The binder covers a mostly helical surface on a PhoU domain-containing protein from Hyphomicrobiales, where acidic side chains and arginines lie beside leucines and alanines. The binder is an antibody Fv. No design here has been made or tested, so all structures and outcomes are computed.

Target sequence: MNSAIIDQAITACFTEIHSRLSEAARIAKAAEACALAGSVAEGISVSMDIEQLIYEAGRLHDATSLLKRLSRD

Starting design: VH: EVQLVESGGDLVKPGGSLKLSCAASGFTFSTDEESWVRQTPDKRLEWVATIRGSGGRTYYPDTVKGRFTISRDNAKNTLYLQMSSLKSEDTAMYYCTRYIRTYGGDFDERRYWGQGTSVTVSS VL: NIMMTQSPSSLAVSAGEKVTMNCKSSQSLELPPLGMFDLAWYQQKPGQSPKLLIYWASIRASGVPDRFTGSGSGTDFTLTISSVQTEDLAVYYCHQSYNYKNYTFGGGTKLEIK

Modelled complex:
């Protein structure tokens, strides 16, 4: 198994984790702005995509841990 | 030795209610997800409730949403499924499961299943 | 809702033969960028609860013999048993957890040993 290829894959996972968490942070800020402007209902609606992004970031983190296990073979 | 034991299955009439329990023992690491899966008489498997994460977020398919409620009592290490407005289509063997990811050595995923408890909804 | 379709519904082989069974999802189960897929295979022997065999489409769960191999990509997945043993008599289910709000199973493939 090519360790350099696995390291590249793990690095790509970190990039995608960062991208998803950054987008979740931007959505949270938008939802906060809606709520502060007096529209909590709109804030909730805007925030619905945060959950998916957090789930995907978590699964990508699992993948890095699995890839690290496999690299030791 | 890890063990999941379901109980509370019974024969009930349509429109009735039933509460299932799943007692867990022997687990030495935290659980990432707990869930109920049912197996209908034709042997198909259907996921019917999940509770996940530190906040206890719950998820249900449309077939049971509004009628079933998953909950857990961490002090008793017990998972519950409250079922109401039961229909003949809810007749199944109900399994509880625990999904566990381990990071303390090599990463691994495991899902433990109980032996099931039988629910029959019939006139 | 992600539909999972398995084929064949049943098959019978002699011990020692190679078996291939398929699972098709109605949409991709990939979590980019890795070409890794959130698909699992379960084995249910007669009178027993399901047991996890394969996760992430191709990773054997702990204690699963090397003769079990998962593969596939996109929407098409395959479970292969390289040399079937008599204890492999079971129904095999694929399962997606890509949609964490609504997990779904395939209808199963029954393996018989003749």
């Amino acid at each position: 198994m090519n360790s350099a290829i696995i390291d590249q894959a793990i690095t790509a996972c970190f990039t995608e984790i960062h991208s998803r968490l950054s987008e979740a942070a931007r959505i949270a800020k938008a939802a906060e702005a809606c709520a502060l402007a007096g529209s909590v209902a709109e804030g909730i609606s805007v925030s619905m995509d945060i959950e998916q992004l957090i789930y995907e970031a978590g699964r990508l983190h699992d993948a890095t841990s699995l890839l690290k296990r496999l690299s030791r073979d | 030795e890890v063990q999941l034991v379901e109980s509370g299955g019974d024969l009930v009439k349509p429109g009735g209610s039933l509460k299932l329990s799943c007692a867990a023992s022997g687990f030495t690491f935290s659980t990432d997800e707990e869930s109920w899966v049912r197996q209908t008489p034709d042997k198909r498997l259907e996921w019917v409730a999940t509770i996940r994460g530190s906040g206890g977020r719950t998820y249900y398919p449309d077939t049971v949403k509004g009628r079933f409620t998953i909950s857990r009592d961490n002090a008793k290490n017990t998972l519950y499924l409250q079922m109401s407005s039961l229909k003949s289509e809810d007749t199944a063997m109900y399994y509880c499961t625990r999904y566990i990811r381990t990071y303390g050595g090599d990463f691994d995923e495991r899902r433990y299943w109980g032996q099931g408890t039988s629910v029959t909804v019939s006139s | 809702n992600i539909m999972m379709t398995q084929s064949p519904s049943s098959l019978a082989v002699s011990a020692g033969e190679k078996v291939t069974m398929n699972c098709k999802s109605s949409q991709s189960l990939e979590l980019p960028p890795l070409g890794m897929f959130d698909l699992a295979w379960y084995q249910q022997k007669p009178g027993q609860s399901p047991k996890l065999l394969i996760y992430w489409a191709s990773i054997r769960a702990s204690g699963v013999p090397d003769r079990f191999t998962g593969s596939g990509s996109g929407t098409d997945f395959t479970l292969t048993i390289s040399s079937v043993q008599t204890e492999d008599l079971a129904v095999y289910y694929c399962h997606q957890s890509y949609n964490y709000k609504n997990y779904t199973f395939g209808g199963g493939t029954k393996l018989e040993i003749k």

Binder residues carry the prefix VH or VL and are numbered sequentially along each chain; residues without a prefix belong to the target. Each variant is built on and compared with the parent, the best design so far.

## Variant 1

Problem: State how VH F107V, VL L31R and VL W56Y alter the interaction with the target.

Solution: The predicted interaction is diminished. In the parent, VH F107 in CDR-H3 rests against D62, S65 and L66, VL L31 against E56 and R59, and VL W56 against R59 and L66. No reliable pose emerges, but smaller side chains over L66 and a positive charge beside R59 are plausible costs.

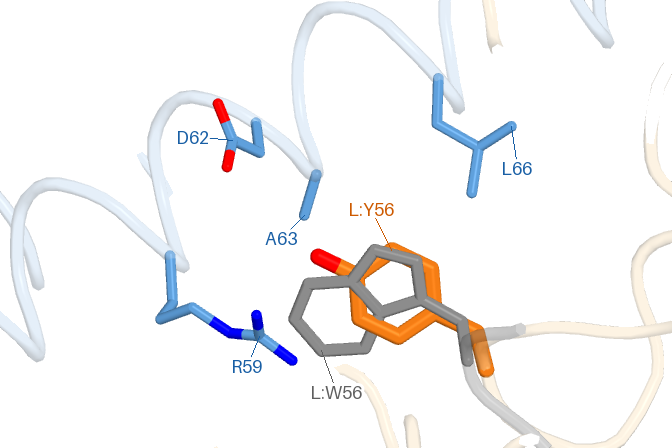
VL W56Y near R59, D62, A63 and L66, with the old side chain gray, the new one orange and target residues blue. Here and below, any dashes link polar atoms that lie close in one sampled model; the text follows the consensus of the predictions, so the two can differ.

## Variant 2

Problem: True or false: VH Y59H, VH R101K, VH D106W and VL W56Q strengthen binding.

Solution: False; predicted binding gets weaker. The placement is too uncertain to show new contacts. However, tryptophan cannot replace the salt bridge from VH D106 to R72, and glutamine lacks the broad ring of VL W56.

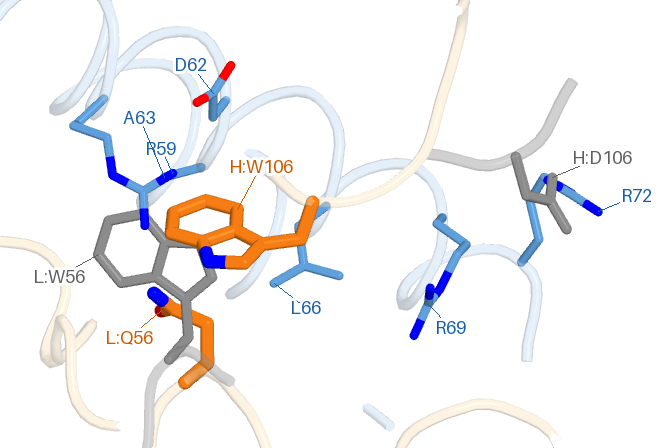
VH D106W and VL W56Q near R59, L66, R69 and R72, with the variant laid onto the parent's pose.

## Variant 3

Problem: Would VH F107Y with VL M36L strengthen the binder's grip?

Solution: Yes, the predicted grip is stronger, and this becomes the parent. Tyrosine preserves the packing on D62, S65 and L66 and the backbone hydrogen bond to R69. VL L36 in CDR-L1 grazes C13 and A63, where methionine grazes A63 and L66. Such similar contacts leave the gain unexplained.

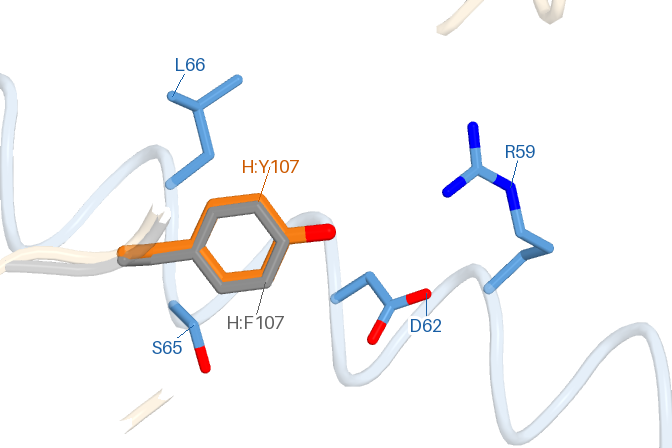
VH F107Y beside R59, D62, S65 and L66.

## Variant 4

Problem: Do VH Y59L, VH R101K, VH G105D and VL E30Q hurt binding?

Solution: No, they are predicted to help, and all carry forward. VH K101 keeps the salt bridge to D62, and VH D105 adds a backbone hydrogen bond to R72. VL L36 settles against L66 and L67, and VL P32 against A63. These gains may outweigh the hydrogen bond and packing that VH Y59L gives up at E51. VL position 30 has no lasting contact either way.

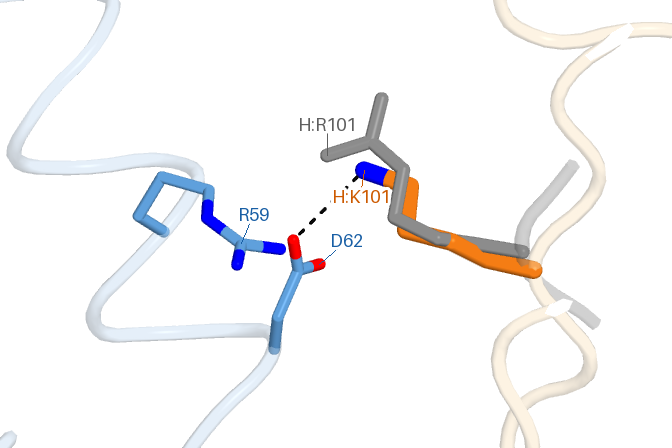
VH R101K beside R59 and D62.

## Variant 5

Problem: Is the variant with VH K101P and VL I59L predicted to be the better binder?

Solution: No, it is predicted to be far worse. Proline cannot form the salt bridge to D62 and may distort CDR-H3, while leucine reshapes a side chain that lies on L66 and L70. Without a dependable pose, the cause stays uncertain.

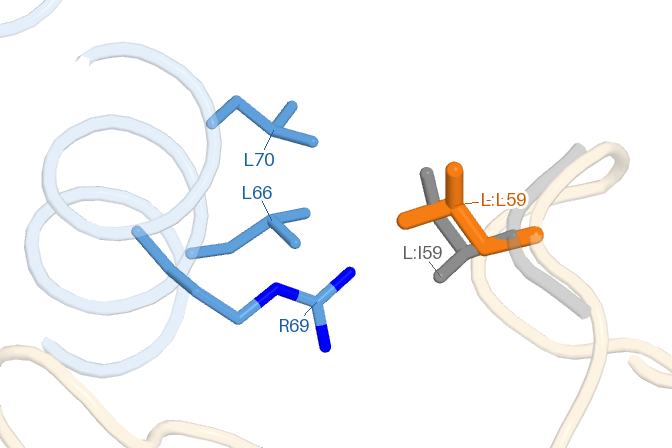
VL I59L near L66, R69 and L70.

## Variant 6

Problem: State how VL Y98F and VL N99L, in CDR-L3, alter the interaction.

Solution: The modelled interaction is diminished. VL position 98 trades a backbone hydrogen bond to Q52 for packing on E56 and R59, and VL L31 loses its hold on those same residues. VL L99 gives up a faint touch on Q52. New bonds from VH R52 to E51 and Q52 apparently do not compensate.

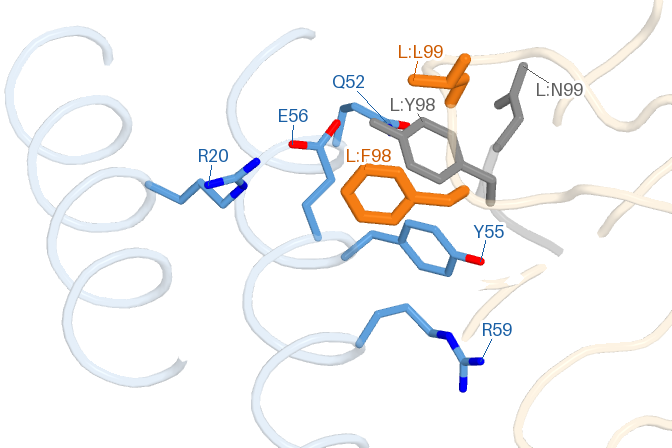
VL Y98F and VL N99L near Q52, Y55, E56 and R59.

## Variant 7

Problem: True or false: VH Y107G with VL L36I strengthens binding.

Solution: False; predicted binding gets much weaker. Glycine removes the ring covering D62, S65 and L66, and isoleucine moves the branch point of the side chain meeting L66 and L67. No convincing pose results, so lost packing is a likely but unconfirmed cause.

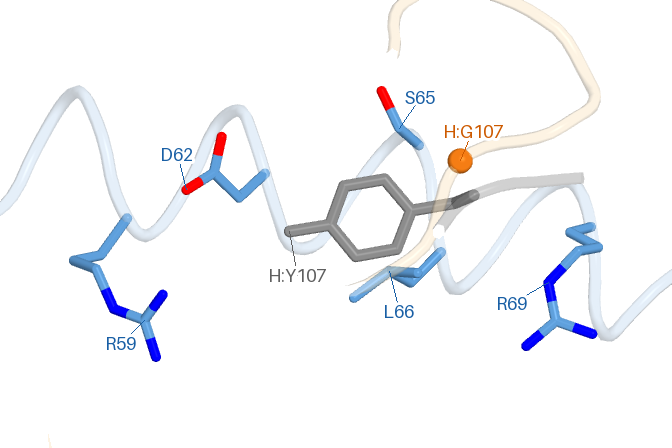
VH Y107G near D62, S65, L66 and R69.

## Variant 8

Problem: Would VH R57S with VH Y99L strengthen the grip?

Solution: No, the predicted grip is far weaker. Serine loses the salt bridge from CDR-H2 to E51, and leucine loses the hydrogen bond to R59. VH K101 and VH Y103 also let go of D62, and VH R111 approaches the like-charged R59. New packing by VH I100 seems a poor exchange for these polar anchors.

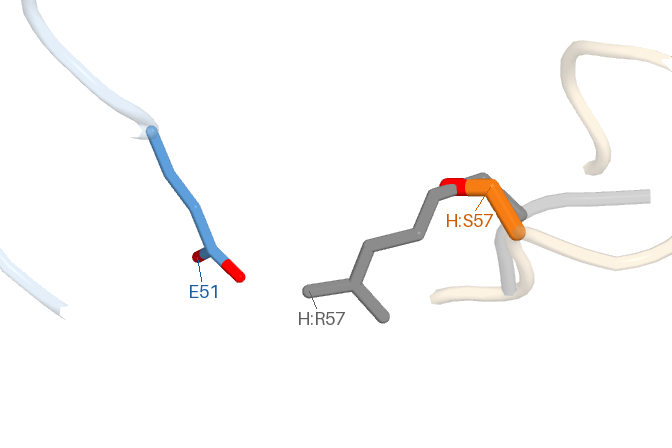
VH R57S beside E51.

## Variant 9

Problem: Do VH R57N, VH R111Y, VL L31V and VL I59V hurt binding?

Solution: Yes, they are predicted to hurt badly. Asparagine drops the salt bridge to E51. The valines appear too short: VL V31 keeps L60 but loses E56 and R59, and VL V59 keeps L66 but loses L70. VH position 111 makes no stable contact before or after.

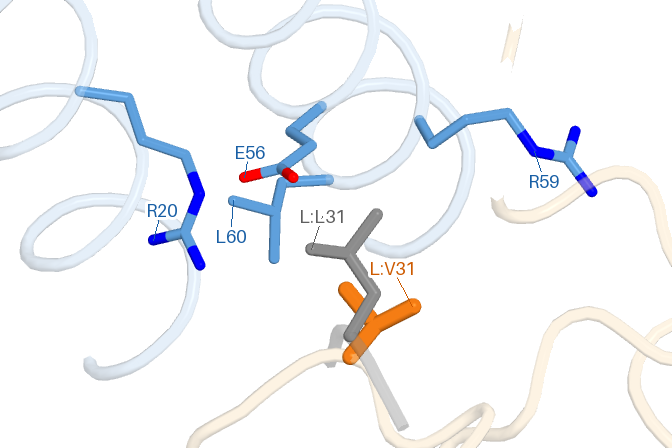
VL L31V near R20, E56, R59 and L60.

## Variant 10

Problem: Is the variant with VL D38G and VL I59W predicted to be the better binder?

Solution: No, it is predicted to be worse. Glycine gives up the salt bridge to R59 and leaves nothing in its place, while tryptophan covers L66 and L70 as isoleucine does. CDR-L1 also loses packing on R59, A63 and L66, suggesting a loosened loop.

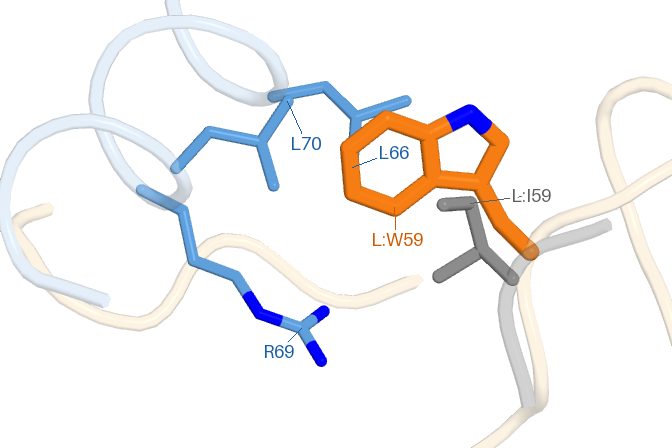
VL I59W beside L66, R69 and L70.

## Variant 11

Problem: State how VH R52I, VL L31Y, VL W56F and VL Y100N alter the interaction.

Solution: The computed interaction is diminished. VL Y31 and VL F56 retain their predecessors' partners, and VH I52 loses only a light touch on the target's Y55. VL N100, however, loses the hydrogen bond to E51 and the packing on E51 and Q52, probably for want of tyrosine's reach. VL L36 also leaves L66 and L67.

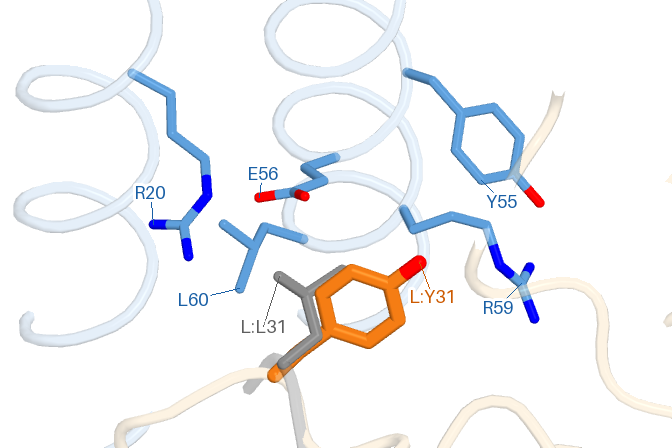
VL L31Y beside Y55, E56, R59 and L60.

## Variant 12

Problem: True or false: VH Y103F, VH Y107D, VL L34I and VL N99Y strengthen binding.

Solution: False; predicted binding gets much weaker. VH F103 lacks the hydroxyl that bonds to D62. VH D107 abandons the packing on D62, S65 and L66 and only brushes R69; an acid probably suits neither D62 nor the leucine. VL I34 adds contact with L67 and VL Y99 packs on Q52, without offsetting the losses.

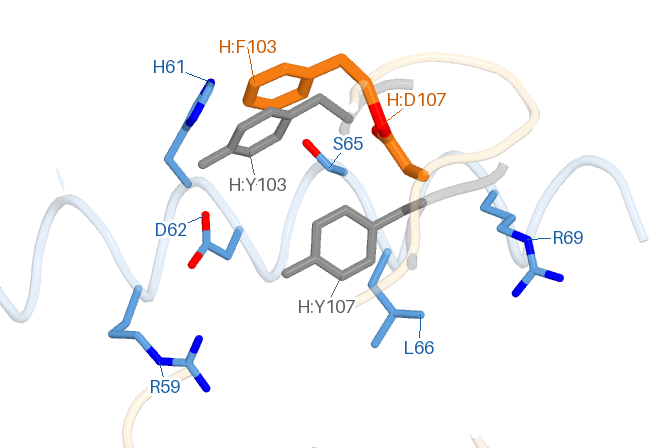
VH Y107D and VH Y103F near D62, S65, L66 and R69.

## Variant 13

Problem: Would VL P32A strengthen the grip?

Solution: Yes, it strengthens predicted binding and joins the parent. Proline presses on A63, whereas alanine only skims C13, L60 and A63. The contacts do not explain this gain, though releasing proline's backbone constraint may let CDR-L1 sit more comfortably.

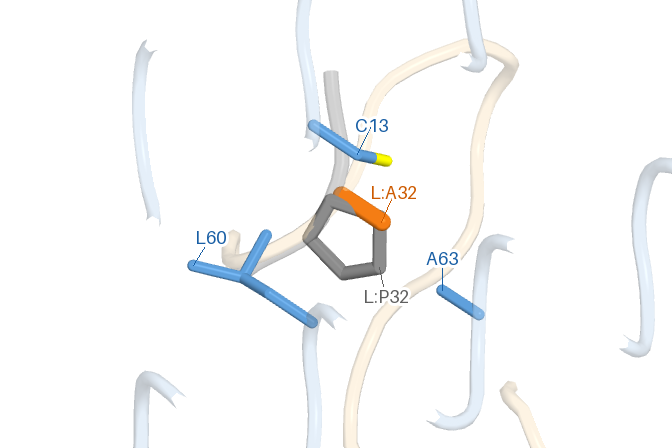
VL P32A near C13, L60 and A63.

## Variant 14

Problem: Do VH R57S, VL L31V, VL I59V and VL Y98F hurt binding?

Solution: Yes, they hurt predicted binding. The salt bridge to E51 dwindles to a glancing contact, VL V31 loses E56, and VL V59 loses L70. VL F98 keeps its backbone bond to Q52 but, without a hydroxyl, loses the hydrogen bond to E56. Each mutation removes a contact, so none can be singled out.

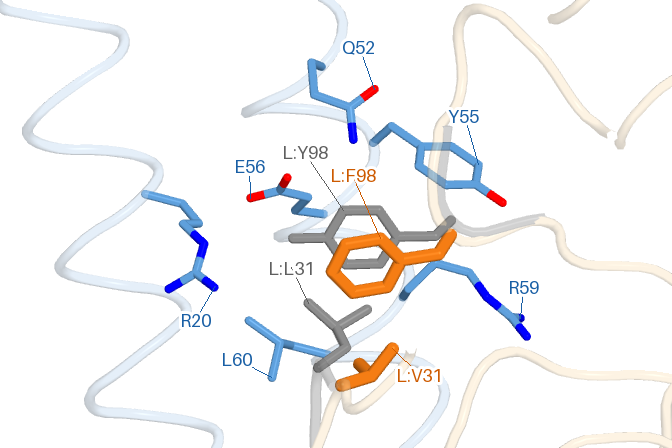
VL L31V and VL Y98F near Q52, E56, R59 and L60.

## Variant 15

Problem: Is the variant with VH D106P and VL N99M predicted to be the better binder?

Solution: No, it is predicted to be far worse. Both positions go from marginal to closer contact: VH P106 packs on S65, L66 and R69, and VL M99 engages Q52 and E56. But the pose shifts, VH Y103 loses its bond to D62, and VH Y107 leaves D62 and S65. The new contacts seem to displace more valuable ones.

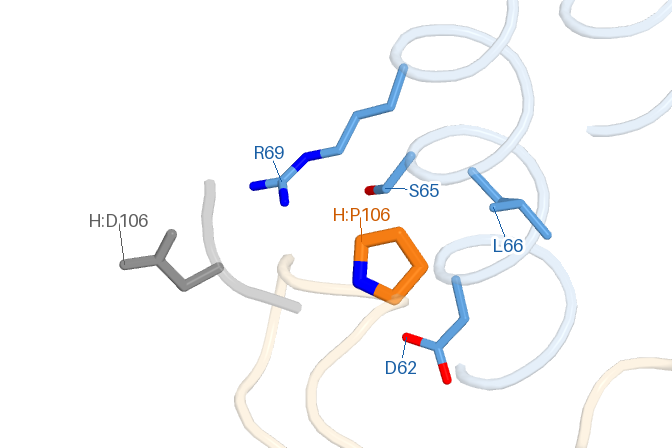
VH D106P near D62, S65, L66 and R69, with the parent laid onto the new pose.

## Variant 16

Problem: State how VL L36N, VL D38N and VL Y98W alter the interaction.

Solution: The predicted interaction is diminished. Polar VL N36 leaves L66 and L67, a likely poor trade on this hydrophobic patch. VL N38 turns the salt bridge to R59 into a hydrogen bond, and VL W98 packs on E56 instead of bonding to it. VL P33 also slips off A9 and C13.

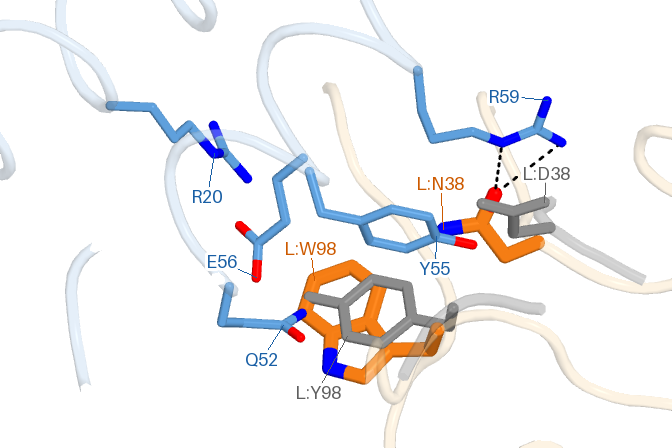
VL Y98W and VL D38N near Q52, Y55, E56 and R59.

## Variant 17

Problem: True or false: VL L31Q, VL A32V and VL W56K strengthen binding.

Solution: False; predicted binding gets much weaker. VL K56 keeps L66 but replaces tryptophan's packing on R59 and A63 with a positive charge near R59, which probably repels it. VL V32 packs on R59, L60 and A63, but VL Q31 retains only faint contacts. VH Y99 and VH E109 both lose their bonds to R59.

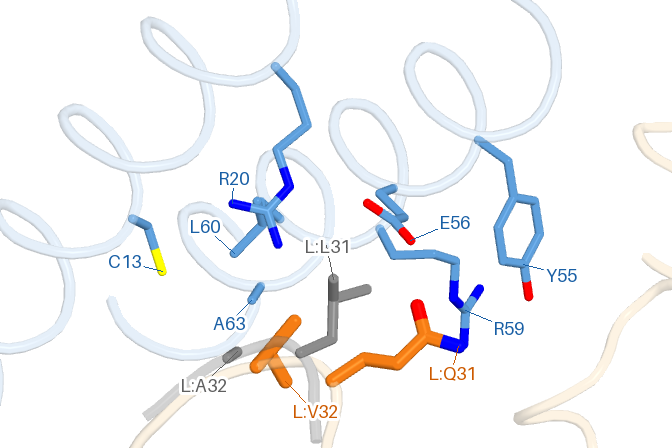
VL L31Q and VL A32V near E56, R59, L60 and A63.

## Variant 18

Problem: Would VH D108E, VL D38L and VL Y103W strengthen the grip?

Solution: Yes, the predicted grip is stronger, and all are kept. VH position 108 still only grazes R69, and VL position 103 the target's Y55. VL L38 exchanges the salt bridge to R59 for packing. Unlike glycine or asparagine, leucine offers a nonpolar surface to arginine's long stem, while VH E109 still pairs with the charge. This may help, though no mutation is tested alone.

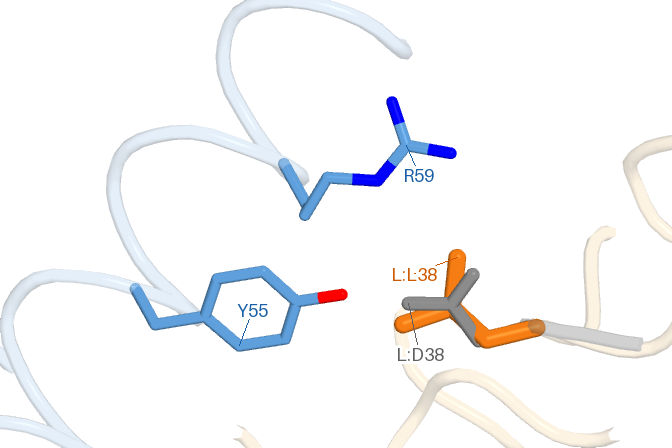
VL D38L beside Y55 and R59.

## What the target wants

Variant 18 is the best design overall, with a confidently modelled interface and far better predicted binding than the start.

Final design: VH: EVQLVESGGDLVKPGGSLKLSCAASGFTFSTDEESWVRQTPDKRLEWVATIRGSGGRTLYPDTVKGRFTISRDNAKNTLYLQMSSLKSEDTAMYYCTRYIKTYGDDYEERRYWGQGTSVTVSS VL: NIMMTQSPSSLAVSAGEKVTMNCKSSQSLQLAPLGLFLLAWYQQKPGQSPKLLIYWASIRASGVPDRFTGSGSGTDFTLTISSVQTEDLAVYYCHQSYNYKNWTFGGGTKLEIK

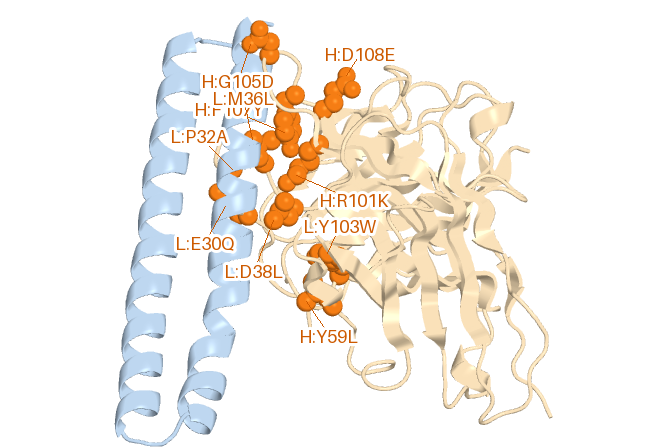
The final complex, with the target pale blue, the binder pale orange and side chains that differ from the start as orange spheres.

The predictions favor surrounding R59 with an acid at VH 109, a hydrogen-bonding tyrosine at VH 99, leucines at VL 31 and VL 38, and tryptophan at VL 56. The patch of L66, L67 and L70 suits an aromatic ring at VH 107, leucine at VL 36 and isoleucine at VL 59. Alanine is preferred to proline at VL 32, the only preference tested in isolation.

Around these, the models favor complementary polar groups. E51 pairs with VH R57 and VL K101, D62 with VH K101 and the hydroxyl of VH Y103, and R72 with VH D106 and the backbone of VH D105. Tyrosines at VL 98 and VL 100 hold the region around Q52.

The predictions disfavor variants that shorten the packing side chains, add positive charge beside R59, strip the partners of D62, remove VH R57, or put proline at VH 101 or VH 106. Extra contacts appear to be worth little when they displace these anchors.